# A nanobody against the helical face of an RxLR effector candidate

A histidine projects from a helix of the target, an RxLR effector candidate protein from Peronosporaceae, offering a binder both a ring to pack against and nitrogens for hydrogen bonding. Around it lie a proline, a short loop and the side of a neighboring helix.

Target sequence: MYLAPGVDSPIQRNVQQAKSYLEKACDANFAPACHNLAVMYKKGDNGVPKDEAKYEEYCAKTKKLVEQAGGMSSIKST

Starting nanobody (VHH), numbered sequentially along the chain: QVQLVESGGGLVQAGGSLRLSCAASGYTSSLFFEGWYRQAPGKERELVAGIFIDDDGTYYADSVKGRFTISRDNAKNTVYLQMNSLKPEDTAVYYCAAMSHFTPNTFYWGQGTQVTVSS

Co-folded model of the target and the binder:
Amino acid sequence: MYLAPGVDSPIQRNVQQAKSYLEKACDANFAPACHNLAVMYKKGDNGVPKDEAKYEEYCAKTKKLVEQAGGMSSIKST
Amino acid sequence: QVQLVESGGGLVQAGGSLRLSCAASGYTSSLFFEGWYRQAPGKERELVAGIFIDDDGTYYADSVKGRFTISRDNAKNTVYLQMNSLKPEDTAVYYCAAMSHFTPNTFYWGQGTQVTVSS
């Protein structure tokens, strides 16, 4: 499949490879990867257009992971 | 290896202000997130405020939003927590915490600084 000029560039392929690694790492609950994805969707990049919904999704996951890492899970006695 | 040293805690009257500082040293270029947790006697530790190093994105717990402000001096590797309009409920040991890109989901911790807010 041939893509439009610029879509198949080494820069855009490198961005897509980086995004794929970040997605796998974030799926494995690595907070830094989730944050990097959030920033990527907020700013946009070559081959990764801005996406407010994805930005908010990864922001929320990053905050949850950071809270869990530094605080005890909320295990409340009834 | 990252070391964190807090300062600025103390006793203050309700409605008063304090500014906490957290100086980081060691492999600070590896840090991705710095923040403040607090723990009152008999309670679980909770995230109060945090800042992401790369974009200065901030987080605040609902209980402190509008009263506390986190900021970072990148040149000094120091994070500040400006605490205004303090309430007795803010009384706790405040811990500086930092997370590295290399050990994700694990914090380096400071020793803690006591904040006591009297009525």

Every effect described here rests on a computed assessment of a predicted structure, and nothing was measured.

In the starting model, that histidine, target H35, met binder F32, F52 and D54. CDR3 reached the target's N29 to P32 segment, while all three binder loops and the framework lined target residues T62 to G70. At each step a script mutated the baseline, the best design so far, and only improvements were carried forward.

## The two ends of the site and the histidine

Step 1, G57K/F107L, was predicted to strengthen binding greatly and became the baseline. In CDR2, lysine brushed target Y55, E56 and C59, where glycine had made no steady contact. In CDR3, leucine kept the phenylalanine's contact with target A69 but gave up G70, and binder M99 settled against target V66. A smaller side chain may have let the loop sit closer to the helix, although this step did not separate the mutations.

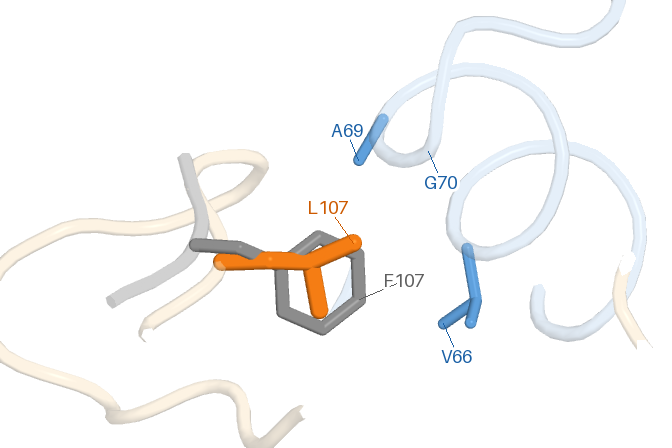
F107L beside target V66, A69 and G70, with the old side chain in gray, the new one in orange and target residues in blue. Each close-up shows one of several predicted models, with close polar atoms joined by dashes; some don't hold up in repeat predictions, and the text doesn't count them.

Step 2, F32L/D54L, was computed to be unfavorable. In CDR1, L32 retained target P32 but lost A31 and H35, while L54 in CDR2 left target H35 for V39. Other CDR2 residues picked up the histidine, but binder F52 and M99 both lost target V66, which may have outweighed the gains.

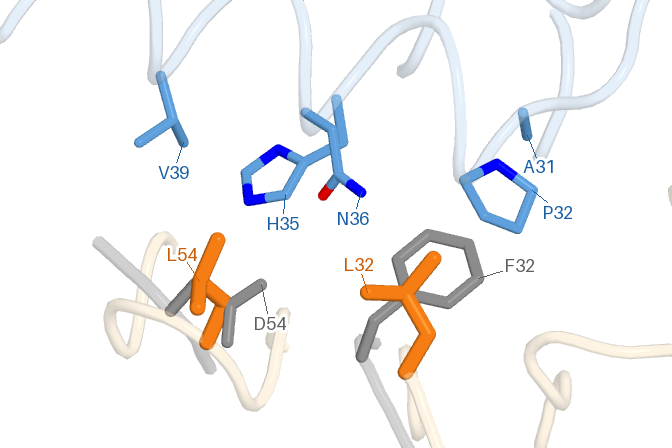
F32L/D54L with target A31, P32, H35, N36 and V39.

## The central hydrophobic patch

In step 3, F33L/Y59S was predicted to weaken binding severely. Binder F33 in CDR1 had rested on target V66, and Y59 in CDR2 had lain against target C59 and K63, hydrogen bonding to the C59 backbone. The variant could not be placed reliably, so lost aromatic packing is only a plausible explanation.

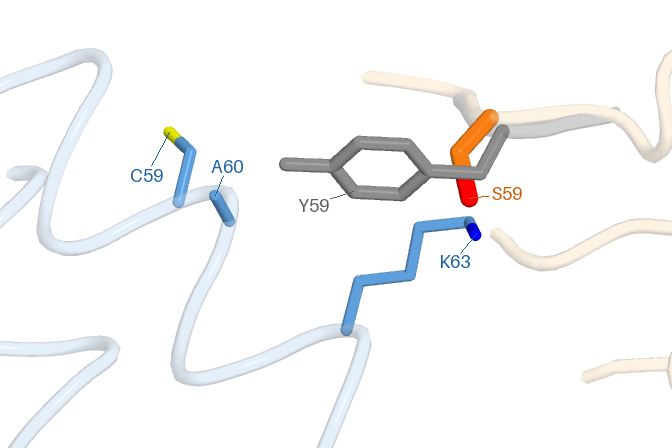
Y59S laid onto the earlier design's pose, near target C59, A60 and K63.

F33Q/F52Y, in step 4, was computed to be strongly unfavorable. It put a polar amide where F33 had met target V66, and added a hydroxyl to the CDR2 ring nestled among target H35, T62 and V66. Either group could be costly to bury, but no dependable pose emerged to show this.

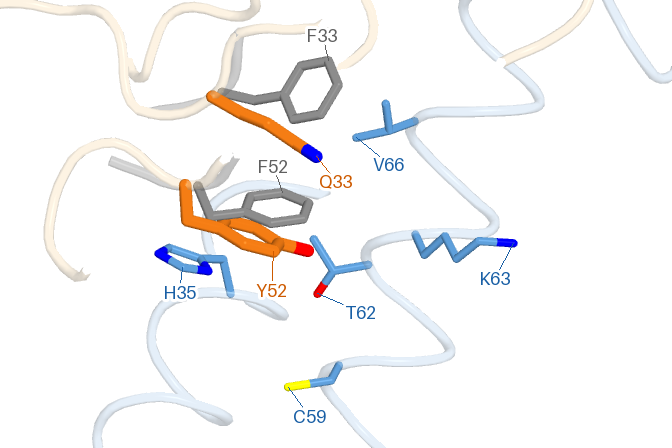
F33Q/F52Y laid onto the earlier design's pose, with target H35, T62 and V66.

## CDR3 and the CDR2 rim

Step 5 introduced M99E/N105F, with a large predicted weakening of binding. In the baseline's CDR3, M99 had touched target V66 and N105 had hydrogen bonded to the backbone of target N29 and A31. The new pose was uncertain, but a charge beside valine and a bulky ring against the loop could both have fitted poorly.

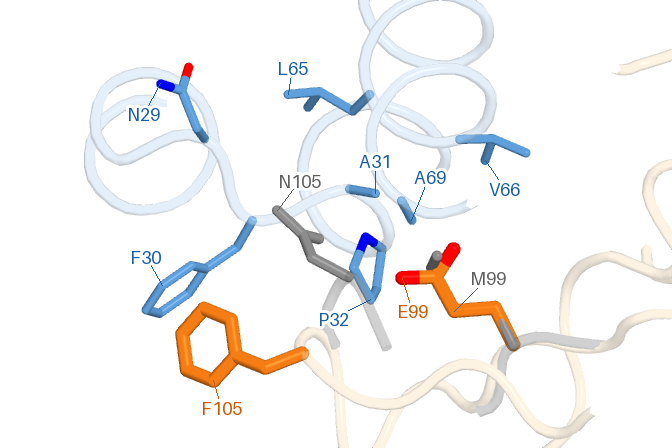
M99E/N105F laid onto the earlier design's pose, near target N29, A31 and V66.

The mutations of step 6, K57G/H101Y, were computed to be unfavorable. Glycine gave up the lysine's light contacts, and binder F52 lost target V66. In CDR3, Y101 packed against target P32, where histidine had only grazed P32 and N36, but this apparently did not compensate.

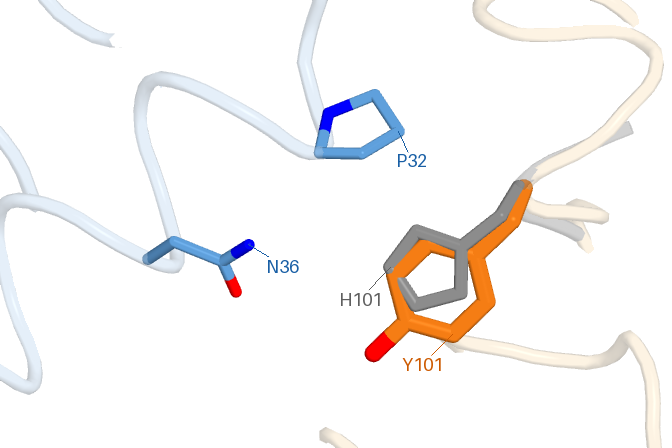
H101Y beside target P32 and N36.

Step 7, H101Y/L107F, was predicted to weaken binding greatly. Y101 again met target P32, the restored F107 regained target G70 alongside A69, and binder F52 again lost target V66. Because steps 6 and 7 shared H101Y, the comparison suggests that L107 mattered more than K57, even though leucine touched less of the target than phenylalanine.

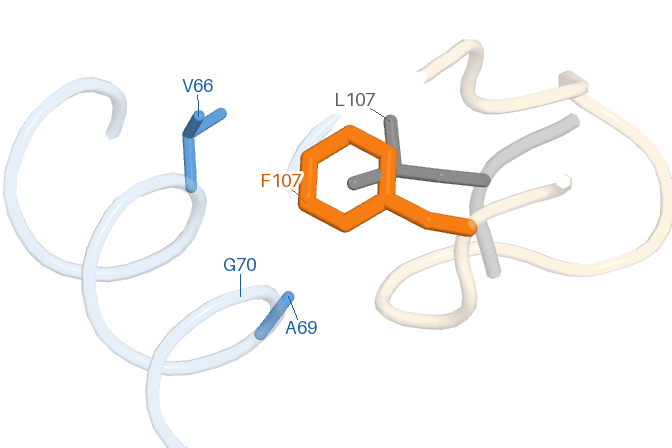
L107F against target V66, A69 and G70.

In step 8, N105S/L107M left predicted binding essentially unchanged and was not kept. Serine lost the asparagine's backbone hydrogen bonds, while methionine preserved contact with target A69. The pose shifted, loosening binder F32 and P104 but letting binder D55 and K57 hydrogen bond to target H35 and Y55, respectively. Gains in CDR2 may have balanced the losses.

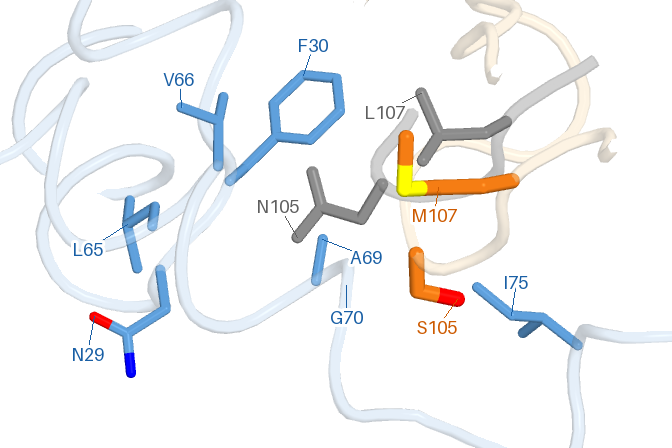
N105S/L107M with target N29, F30, V66, A69 and G70.

K57R/N105D, in step 9, was computed to be unfavorable. Arginine turned a glancing contact into packing on target C59, but aspartate lost the bonds to target N29 and A31. Since step 8 had tolerated that loss, the cost may have come from the new negative charge, the arginine or the absence of compensating bonds.

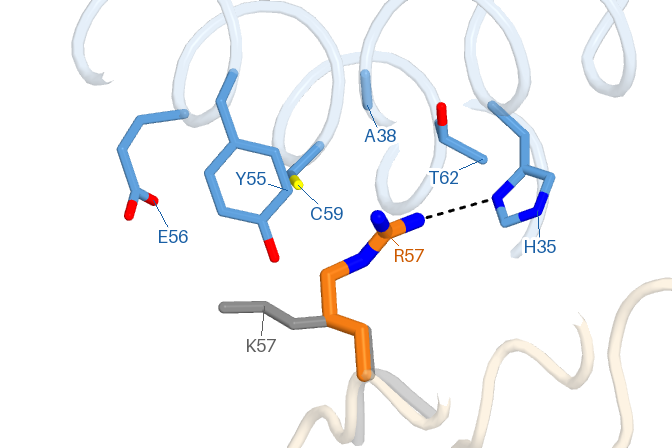
K57R near target H35, Y55, E56 and C59.

## CDR1 and CDR2 across the helices

Step 10, F32I/Y59F, was predicted to strengthen binding and became the baseline. I32 kept only target P32, while F59 lost the tyrosine's hydrogen bond but added target T62 to C59 and K63. In the shifted pose, binder D55 bonded to target H35, binder K57 to target Y55, and the binder's Y60 backbone to target K63, although M99 left target V66. These new polar contacts may explain the gain, which could not be assigned to either mutation.

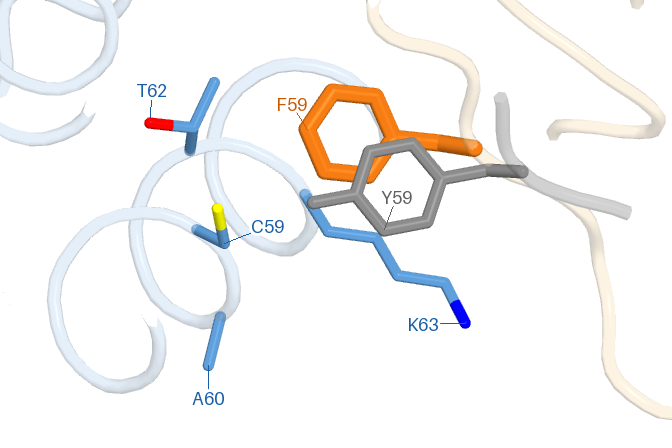
Y59F beside target C59, A60, T62 and K63.

For step 11, D54N/D55Y, the computed effect was strongly unfavorable. Both CDR2 aspartates had hydrogen bonded to target H35. N54 kept its bond, whereas the new tyrosine traded its own for broad packing that included target H35, V39 and Y55. The pose moved, separating binder F52 from target H35 and K57 from target Y55, so the extra bulk may have displaced more useful contacts.

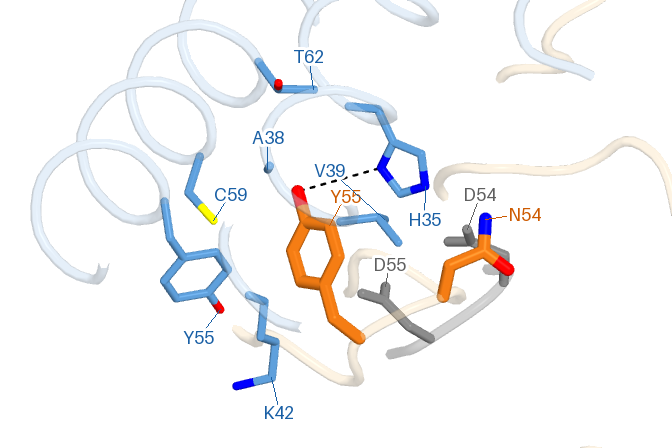
D54N/D55Y with target H35, A38, V39, K42, Y55 and C59.

Step 12, F52G/P104T, was predicted to weaken binding. Glycine barely reached target H35, where the ring had also covered T62 and V66. In CDR3, proline had lain on target F30 and P32, but threonine met A18, Y21 and L22 instead. Losing a large ring and a rigid proline plausibly allowed the shift in pose, which also broke the bond from framework R45 to target G70.

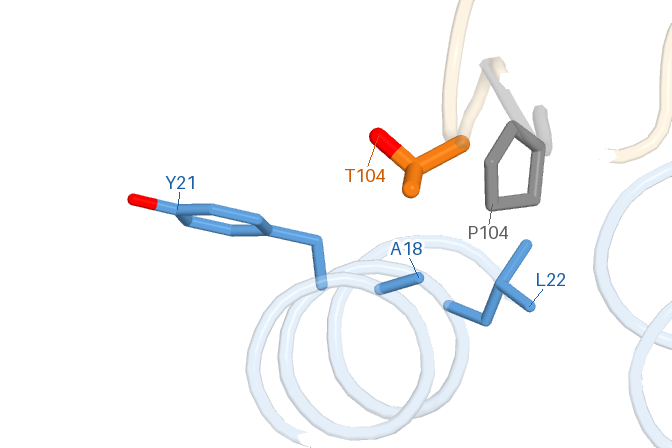
P104T near target A18, Y21 and L22, with the old binder laid onto the new pose.

In step 13, D55K/N105D was computed to be highly unfavorable. K55 lost the bond to target H35 and only skimmed K42 and Y55, while D105 lost the bonds to the target backbone. As the pose shifted, binder D54 and R45 lost their hydrogen bonds too. A positive side chain may be poorly suited to the space between target H35 and K42.

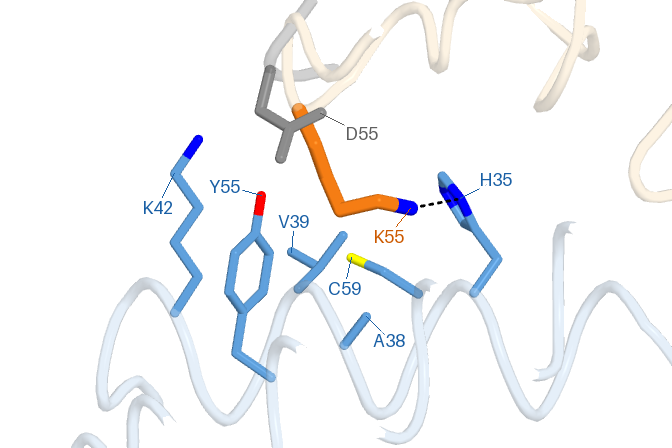
D55K near target H35, K42 and Y55, with the old binder laid onto the new pose.

F33N/F59L, in step 14, was predicted to weaken binding sharply. The nanobody adopted a different pose: residue 33 moved from target V66 to F30 and P32, and residue 59 from target C59, T62 and K63 to Y21, A25 and F30. One or both rings had probably helped hold it in register along the helix.

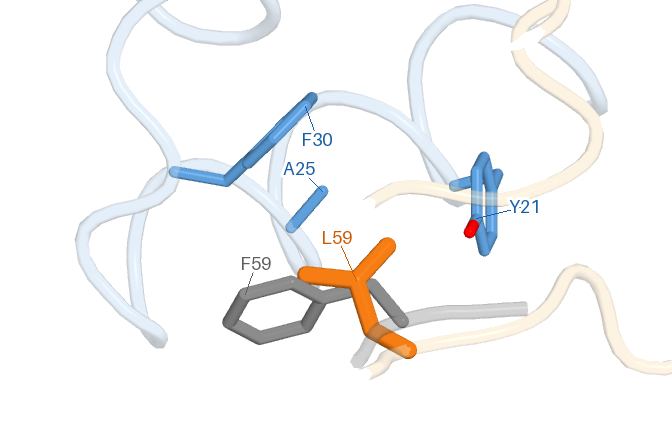
F59L near target Y21, A25 and F30, with the old binder laid onto the new pose.

Step 15, F33L/F52L, was computed to be very unfavorable. Both phenylalanines had touched target V66, with F52 also spanning target H35 and T62, and the variant had no reliable placement. As leucine is also nonpolar, hydrophobicity alone seemed insufficient for at least one of these positions.

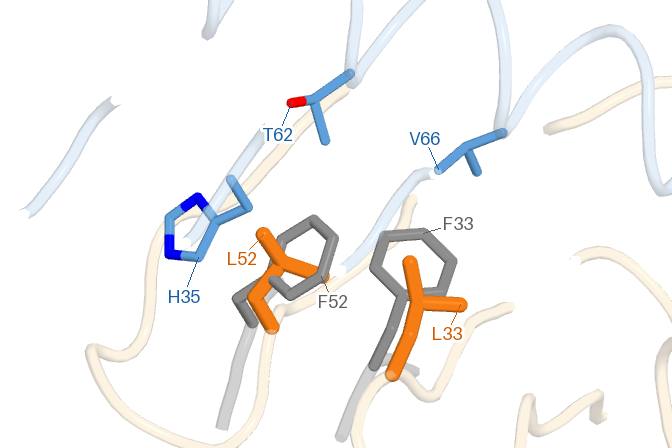
F33L/F52L with target H35, T62 and V66.

In step 16, I32M/F59D was predicted to weaken binding. Methionine added target H35 to the existing P32 contact, but aspartate kept only target K63 of the ring's partners. Binder D55 and K57 lost their hydrogen bonds, and framework D62 lost its salt bridge to target K63. A short carboxylate probably could not replace a ring lying across the helix.

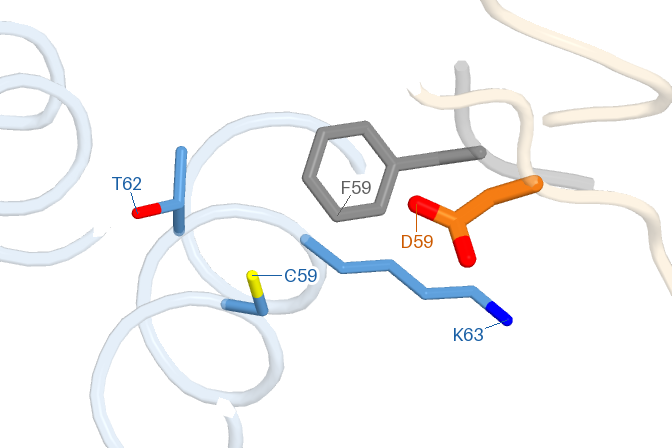
F59D beside target C59, T62 and K63.

Step 17, E34D/F59Y, was computed to be favorable and became the baseline. Neither acid at CDR1 position 34 made steady contact with the target, tyrosine covered target C59, T62 and K63 just as phenylalanine had, and binder F52 lost target V66. The contacts did not explain the gain.

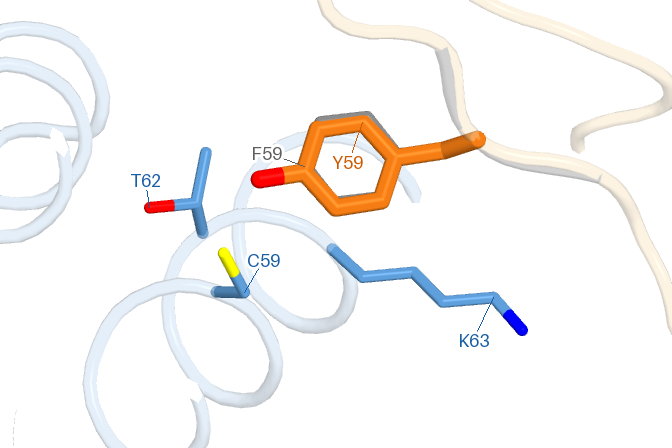
F59Y beside target C59, T62 and K63.

F52P/K57R, in step 18, brought a large predicted weakening of binding. Arginine kept the bond to target Y55, packed against Y55 and C59, and formed a salt bridge with target E56. Proline, however, lost target T62 and scarcely reached H35, and the shifted pose broke the hydrogen bonds of binder R45 and D54. Gains at the rim apparently could not offset losses at the center.

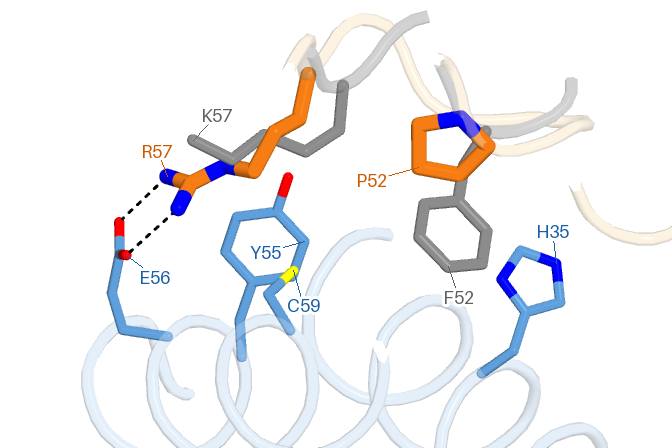
F52P/K57R near target H35, Y55, E56 and C59, with the old binder laid onto the new pose.

Step 19, F52Y/P104V, was computed to be unfavorable. Tyrosine retained the contacts with target H35 and T62, while valine kept target F30 but lost P32. The cost could have come from burying a hydroxyl, from the lost packing or from a less rigid CDR3.

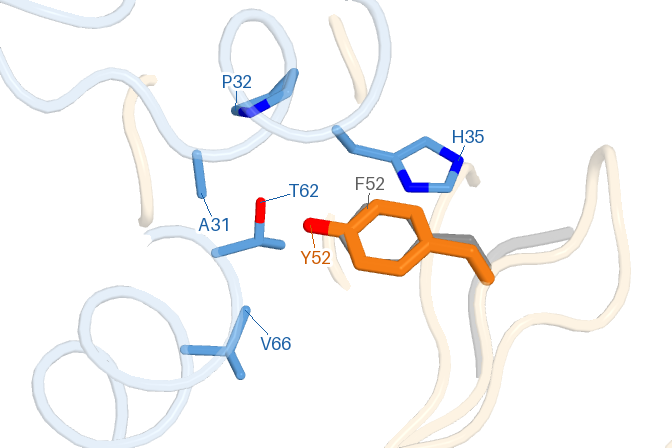
F52Y among target A31, P32, H35, T62 and V66.

## The interface as a whole

The best design came from step 17. It differed from the start by F32I/E34D/G57K/F107L and was predicted to bind much more strongly.

Final sequence: QVQLVESGGGLVQAGGSLRLSCAASGYTSSLIFDGWYRQAPGKERELVAGIFIDDDKTYYADSVKGRFTISRDNAKNTVYLQMNSLKPEDTAVYYCAAMSHFTPNTLYWGQGTQVTVSS

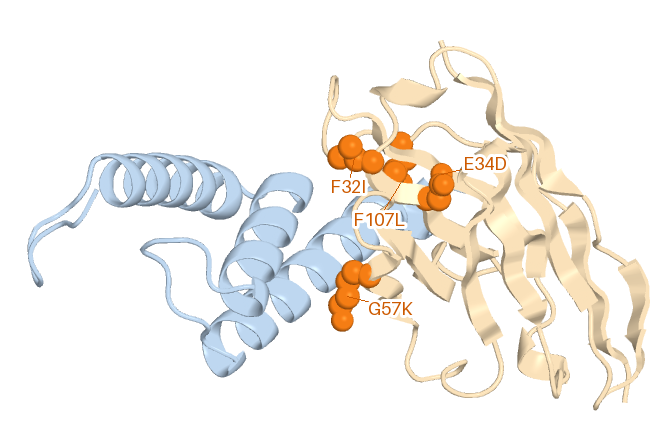
The final complex, with the target in pale blue, the binder in pale orange and the side chains that differ from the start as orange spheres.

The predictions favor a binder with an aromatic core: F33 on target V66, F52 between target H35 and T62, and tyrosine or phenylalanine at position 59 across target C59, T62 and K63. Around this core they favor aspartates at binder positions 54 and 55 near the histidine, K57 reaching target Y55, and I32 against target P32. In CDR3 they favor P104 on target F30 and P32, and leucine over phenylalanine at 107 beside target A69. Binder N105 supplies bonds to the target backbone, though serine was tolerated in one combination. The framework completes the site, with Y37, R45, L47 and W109 along target V66 to G70, and D62 paired with target K63.

The predictions disfavor smaller or more polar replacements for binder F33 and F52, a nonaromatic residue at 59, bulk or positive charge at 55, and acids at 99 or 105. Because mutations always came in pairs, these preferences for single positions remain inferences. Overall, the models favor keeping the central rings seated over gaining extra contacts at the edge.